The binder covers a largely helical patch on arsenate reductase from Flammeovirgaceae, where lysines border a stretch of small and hydrophobic side chains. All structures and outcomes here are predictions drawn from modelled complexes, not measurements.

Target sequence, possibly a single domain of the enzyme: MKPNQFIYNGKKLLDKKLLGYAKAVNMDFSEKDIAKNNITPSQLFELSDKLDKKLIDMIYINIPEMDLIDVSQSYSDYDIATLVVNNPNILRTPIVYLEDEPFIADDIMDINKIGELAQ

Starting design, a 92-residue minibinder: DIELTPDIRRRLFPILDRLARGEIPAPGAPNDARFAELVRGFAEILARNPEASYNEIMRRAHTELAEDDEAADYLTALTQAVGREVRRILAE

Predicted starting complex, target first:
Amino acid sequence: MKPNQFIYNGKKLLDKKLLGYAKAVNMDFSEKDIAKNNITPSQLFELSDKLDKKLIDMIYINIPEMDLIDVSQSYSDYDIATLVVNNPNILRTPIVYLEDEPFIADDIMDINKIGELAQ
Amino acid sequence: DIELTPDIRRRLFPILDRLARGEIPAPGAPNDARFAELVRGFAEILARNPEASYNEIMRRAHTELAEDDEAADYLTALTQAVGREVRRILAE
């Protein structure tokens, strides 16, 4: 996937707040709304590598979409990728996918980090 | 980041009033009472923070005014319109 993307879930209020700010401060990025065009397994593995994070650390485990999943079990990366493809809401978003400093911005205080990048 | 000089601020308040009345387009937002209320909220943030930069005003707006899904959409339309007007003023 191409770098310099703001990967977000258009159904999440946090993501819409942070996207609106990023646009308002003219941050140079393309938008990817996973609620409309979900992430693929290959894209998810690429993000995991670039973020240097395990896939399990890139998802929410205490949300309604995970109610039927036994989180006490050990899951392969393939299992987690399948869950995300089938349930985009479990992916931690937004993800600011930059060539050299990608990060997950899933807290409102991360708005400050977005502002620093907009210089 | 952009310094919001007293001159820019003085020029923005009439622009915000026109946006609230539907006299300037904000693509993606309706001309209704809800949008007008958000515009007034933005004007209040601008007035309360006379030394804040452009980025700081936008940060406060998107943190404080986007209280639900509809407000977030309308606010994005508003701040895009404001940004357009600020850039127009700076290009003069």

One target helix presents K16, K17, G20, Y21, K23, A24 and V25, with I111 alongside on another helical segment. The binder lays its third helix across this surface, from Y54 to T63, and continues through a loop into its fourth helix. There, D69 and D73 form salt bridges with target K16, and Q80 hydrogen-bonds to the backbone of target K23. Each variant makes one substitution in the best design so far and is compared with it.

## Variant 1: N55S

Adding N55S to the binder should make binding weaker. In helix 3, asparagine rests against target V25, while the shorter serine gives up that contact and hydrogen-bonds to target Y21. The new bond apparently does not repay the lost packing. The starting design stays.

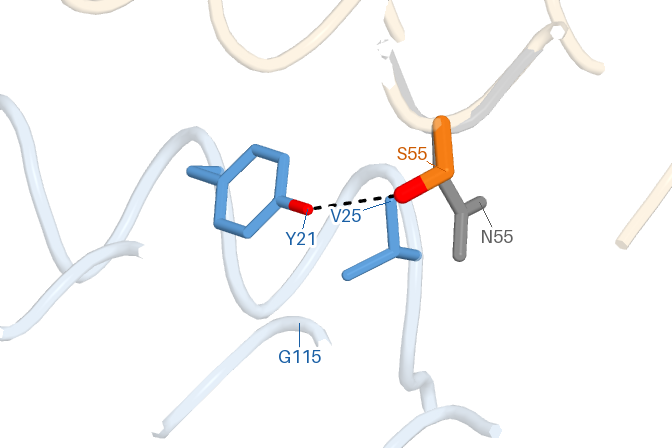
N55S is shown with target Y21, V25 and G115, with the old side chain gray, the new one orange and target residues blue, as in every close-up. These views use one predicted model apiece and draw its polar contacts as dashes; only those that persist from model to model count as bonds in the text.

## Variant 2: E67K

Under E67K, the modelled interface becomes much weaker. The loop glutamate only grazes target L13, and the lysine variant cannot be placed reliably on the target. That light contact explains little, but reversing a charge near a lysine-rich surface plausibly brings repulsion. The substitution is dropped.

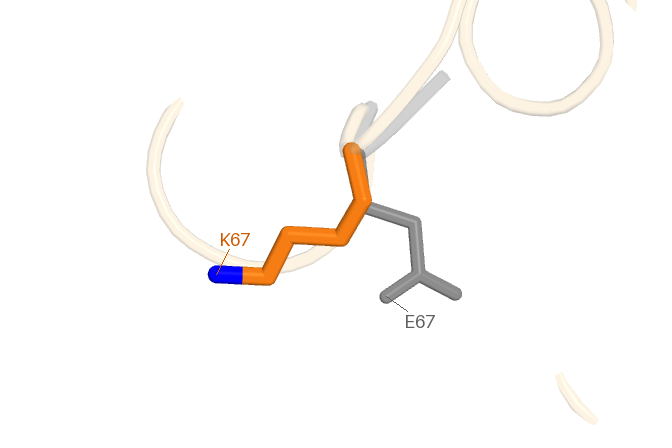
E67K is laid onto the earlier design's pose, with no target residue near enough to draw.

## Variant 3: D68M

D68M, compared with the starting design, is predicted to reduce affinity sharply. The loop aspartate just brushes target L13, and methionine finds no lasting partner. Binder T63, A71 and A72 gain contacts, but the hydrogen bonds from binder H62, T63 and D69 to target G20, K17 and K16, respectively, disappear. The aspartate may help shape the loop or complement the target's positive charge, and it is retained.

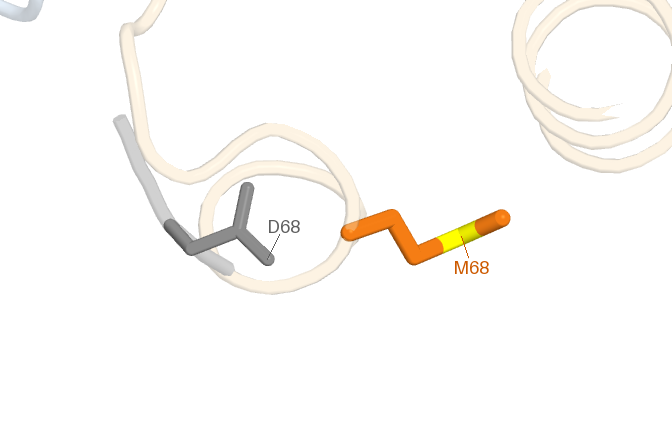
D68M is shown with the old binder laid onto the new pose and no target residue within drawing range.

## Variant 4: M58I

The M58I variant, modelled with the target, is seemingly a far weaker binder. Methionine in helix 3 lies against target Y21 and A24, whereas isoleucine yields no dependable complex. Both are hydrophobic, so shape is the likely issue: a flexible, unbranched chain can settle where a shorter, branched one may not. M58 stays.

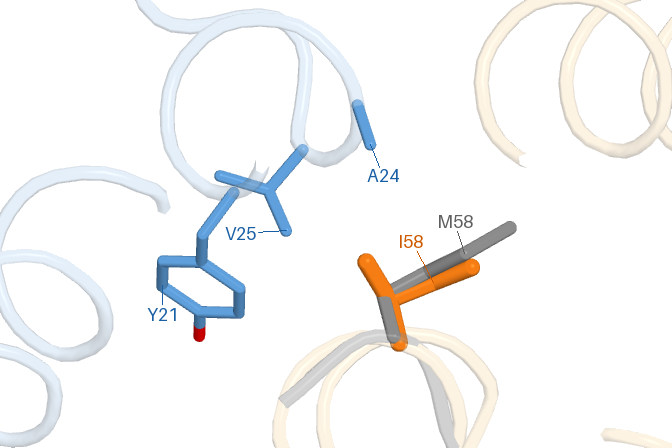
M58I is shown beside target Y21, A24 and V25.

## Variant 5: A66L

It would seem that A66L leaves predicted affinity much lower. Like the loop alanine, leucine touches target K17, and its backbone adds a hydrogen bond there. Binder T63 gains packing with target I108 and I111 but loses its bond to K17, and binder H62 loses its bond to target G20. The extra bulk may shift the end of helix 3, and alanine is kept.

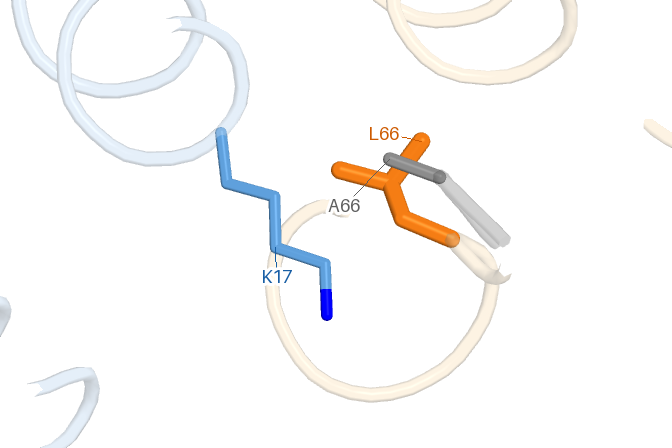
A66L is shown next to target K17.

## Variant 6: T79Y

Adding T79Y should make binding far weaker. The threonine in helix 4 sits just at the edge of contact with target G20 and A24, and with tyrosine the binding arrangement becomes uncertain. A large ring probably lacks room where the helices approach so closely. The starting design remains the reference.

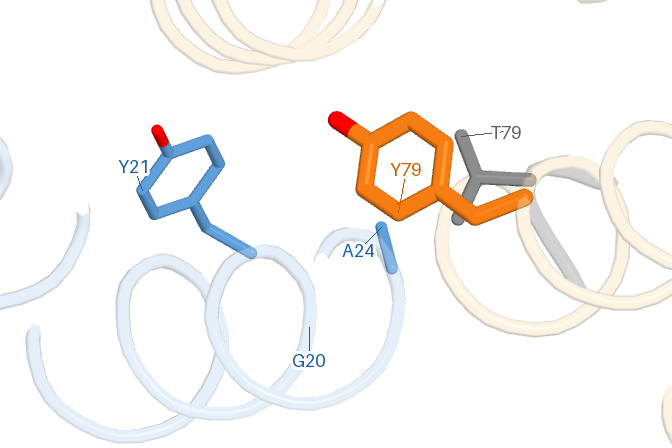
T79Y is laid onto the earlier design's pose near target G20, Y21 and A24.

## Variant 7: A66R

Under A66R, the interface is expected to weaken greatly. Alanine's packing against target K17 gives way to a model with no trustworthy placement. Together with the leucine result, this suggests that position 66 needs a small side chain, and arginine's charge may add repulsion from the lysine. It is not carried forward.

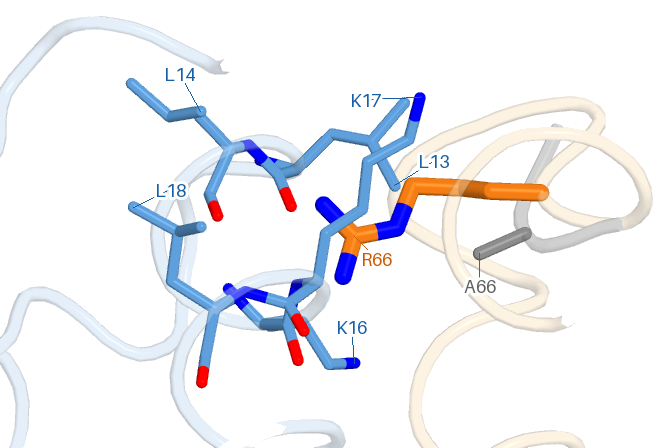
A66R is laid onto the earlier design's pose among target L13, L14, K16, K17 and L18.

## Variant 8: P14A

P14A, compared with the starting design, is predicted to enhance affinity. This position in helix 1 has no persistent target contact as either residue. Elsewhere, binder A66 and Q80 stop packing against target K17 and K23, respectively, so the contacts do not explain the gain. Alanine may steady the binder's fold, since proline interrupts a helix's backbone hydrogen bonding. This variant becomes the best design so far.

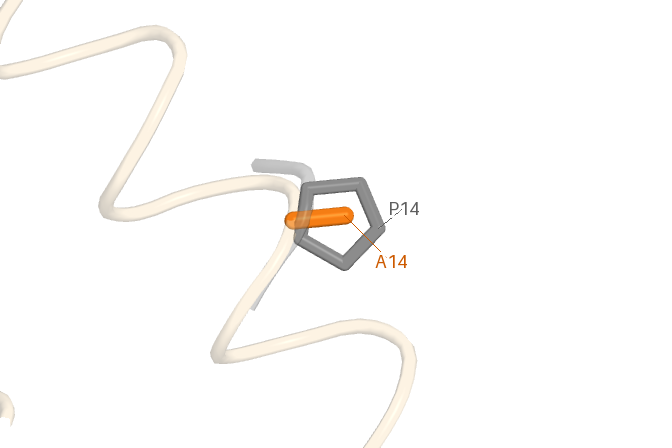
P14A is shown with no target residue close enough to appear.

## Variant 9: Y54Q

In the modelled complex, the Y54Q variant appears to be a much weaker binder. Tyrosine in helix 3 hydrogen-bonds to the backbone of target A24, and the glutamine variant has no convincing docked position. Glutamine can also donate hydrogen bonds, so the ring's reach, rigidity or support of the binder's own packing may be what matters. Y54 is retained.

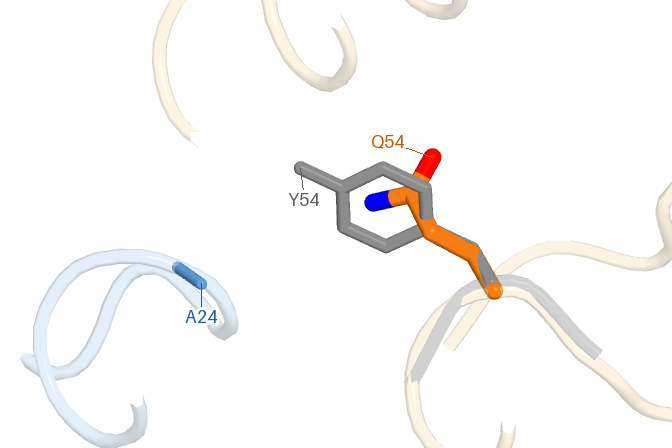
Y54Q is shown beside target A24.

## Variant 10: A72R

A72R would seem to leave predicted affinity far lower. The alanine in helix 4 makes only glancing contact with target L13 and K16, and arginine leaves the complex poorly defined. A long, positive side chain probably both crowds and repels the nearby lysines. The P14A design stays ahead.

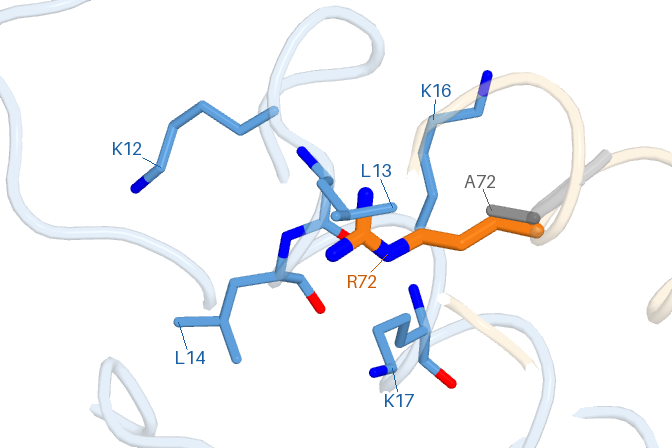
A72R is laid onto the earlier design's pose near target K12, L13, L14, K16 and K17.

## Variant 11: E67K

Adding E67K, this time to the P14A design, should make binding much weaker. Again the glutamate's faint contact with target L13 gives way to an unreliable pose. The same result in both backgrounds supports the inference that positive charge suits this loop poorly. Glutamate stays.

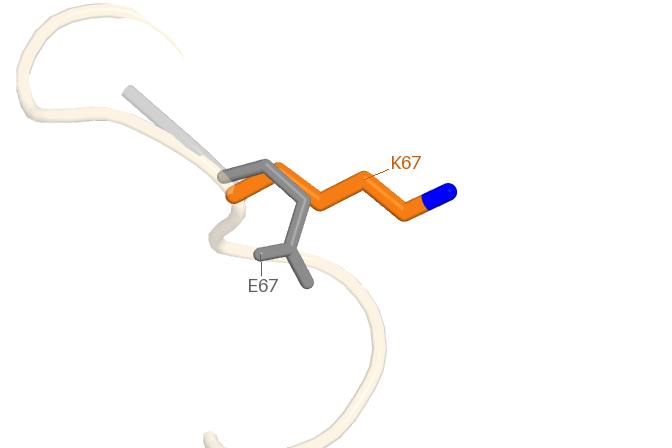
E67K in the P14A background is laid onto the earlier pose, with no target residue close enough to draw.

## Variant 12: T63I

Under T63I, the predicted interface becomes stronger. Late in helix 3, threonine contributes a backbone hydrogen bond to target K17. Isoleucine preserves it and also packs against target I108 and I111, a hydrophobic pair that probably suits it better than threonine's hydroxyl. Binder A66 regains contact with K17, while binder Y54 loses its bond to target A24 and binder T76 leaves target G20. T63I joins P14A in the best design so far.

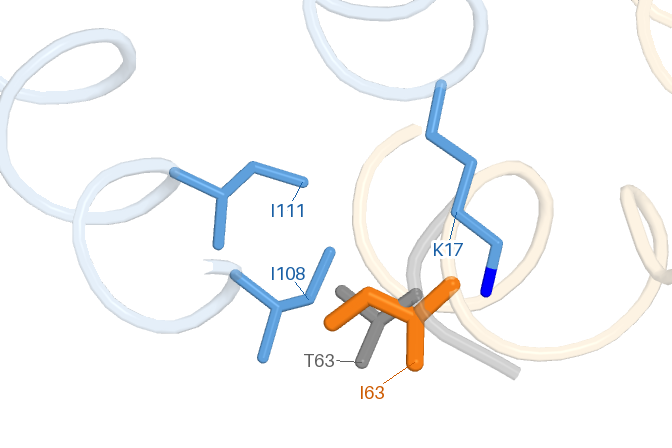
T63I is shown with target K17, I108 and I111.

## Variant 13: Q80N

Q80N, compared with the best design so far, is predicted to reduce affinity. Glutamine in helix 4 hydrogen-bonds to the backbone of target K23, which asparagine scarcely reaches. The amide is the same but its stalk is one carbon shorter, so length is the likely cause. Q80 is kept.

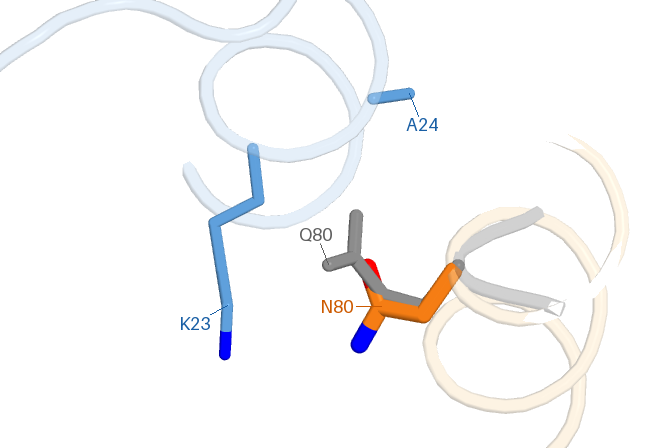
Q80N is shown near target K23 and A24.

## Variant 14: D69E

The D69E variant, modelled on the target, seems about equal as a binder. Aspartate in helix 4 meets target K16 through packing, a salt bridge and a hydrogen bond from its own backbone. Glutamate keeps only the packing. Retaining the negative charge may be enough, particularly with binder D73 also paired to K16. With no clear gain, D69 stays.

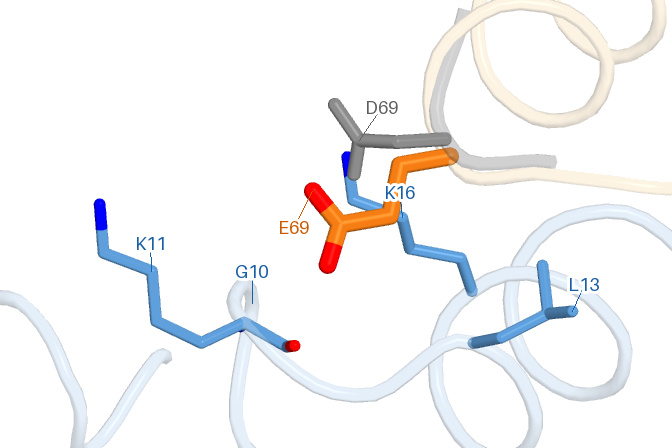
D69E is shown with target G10, K11, L13 and K16.

## Variant 15: A66L

On the P14A+T63I design, it would seem that A66L leaves predicted affinity much lower. Leucine packs against target K17 as alanine does, and binder H62 gains a bond to the backbone of target Y21. However, binder I63 loses its bond to K17 and its packing with target I108, and binder Q80 lets go of target K23. Bulk here again seems to unsettle other contacts, so alanine remains.

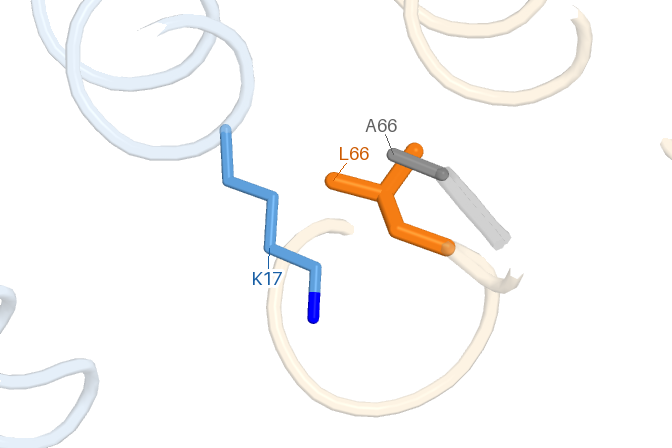
A66L in the P14A+T63I background is shown against target K17.

## Variant 16: H62F

Adding H62F should make binding tighter. Histidine in helix 3 packs against target G20 and Y21 and hydrogen-bonds to the G20 backbone. Phenylalanine gives up the bond but extends the packing to target K17. Glycine's lack of a side chain leaves a flat surface that probably favors a broad, nonpolar ring. The predicted gain comes even though binder I63 loses contact with K17 and target I108, and binder A72 with target K16. H62F is carried forward.

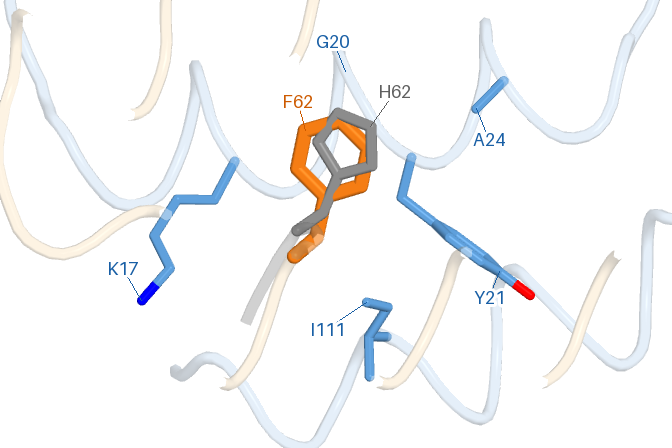
H62F is shown among target K17, G20, Y21, A24 and I111.

## Variant 17: F62N

Under F62N, the modelled interface becomes far weaker. Asparagine touches target Y21 and hydrogen-bonds to its backbone, but loses the ring's packing against target K17 and G20. Binder Y54, I63 and A72 recover earlier contacts without making up the difference. Across histidine, phenylalanine and asparagine, covering this surface appears to matter more than hydrogen bonding to it. F62 is retained.

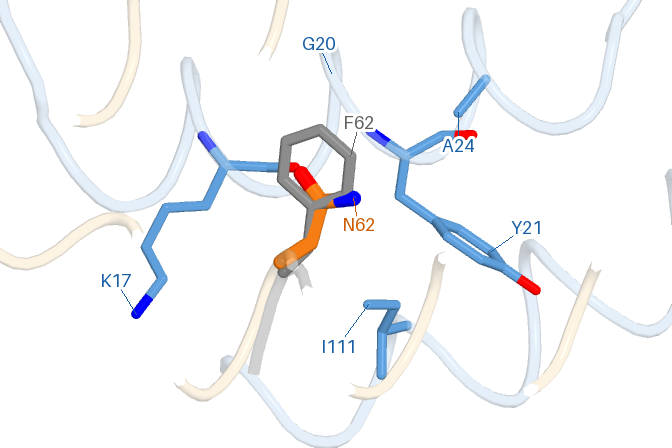
F62N is shown among target K17, G20, Y21, A24 and I111.

## The final design

The best design overall is P14A+H62F+T63I. Its complex is modelled with confidence, and it is predicted to bind much more strongly than the starting design.

Final sequence: DIELTPDIRRRLFAILDRLARGEIPAPGAPNDARFAELVRGFAEILARNPEASYNEIMRRAFIELAEDDEAADYLTALTQAVGREVRRILAE

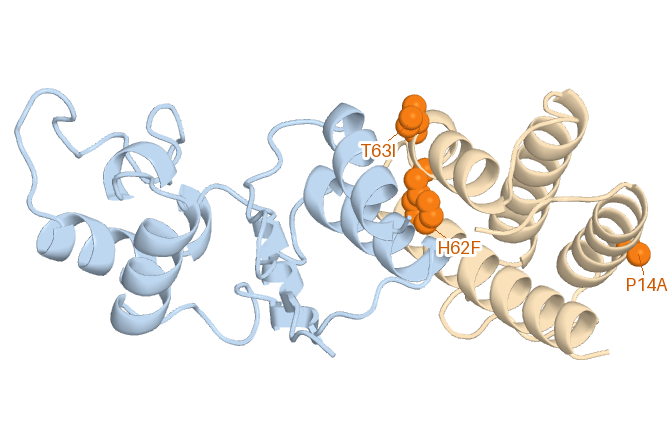
The whole final complex shows the target in pale blue, the binder in pale orange and the side chains changed from the start as orange spheres.

## What this target wants

The predictions favor a mostly hydrophobic centre on binder helix 3: a nonpolar aromatic ring at 62 over target K17, G20 and Y21, isoleucine at 63 against target I111, and flexible methionine at 58 on target Y21 and A24. Binder N55 covers target V25 better than serine does, and binder R59, never varied, packs against target Y21 and I111. Tyrosine is preferred to glutamine at 54, although its hydrogen bond is absent from the final model.

Helix 4 supplies the polar contacts. Acidic residues at binder 69 and 73 face target K16, with either aspartate or glutamate tolerated at 69, and position 80 benefits from glutamine's reach to the target K23 backbone. Away from the interface, alanine is favored over proline at binder 14.

The models argue against enlarging binder A66, putting tyrosine at 79 or methionine at 68, and adding positive side chains at 66, 67 or 72 near the target's lysines. They also discourage trading packing for a hydrogen bond from a small polar residue at 55 or 62.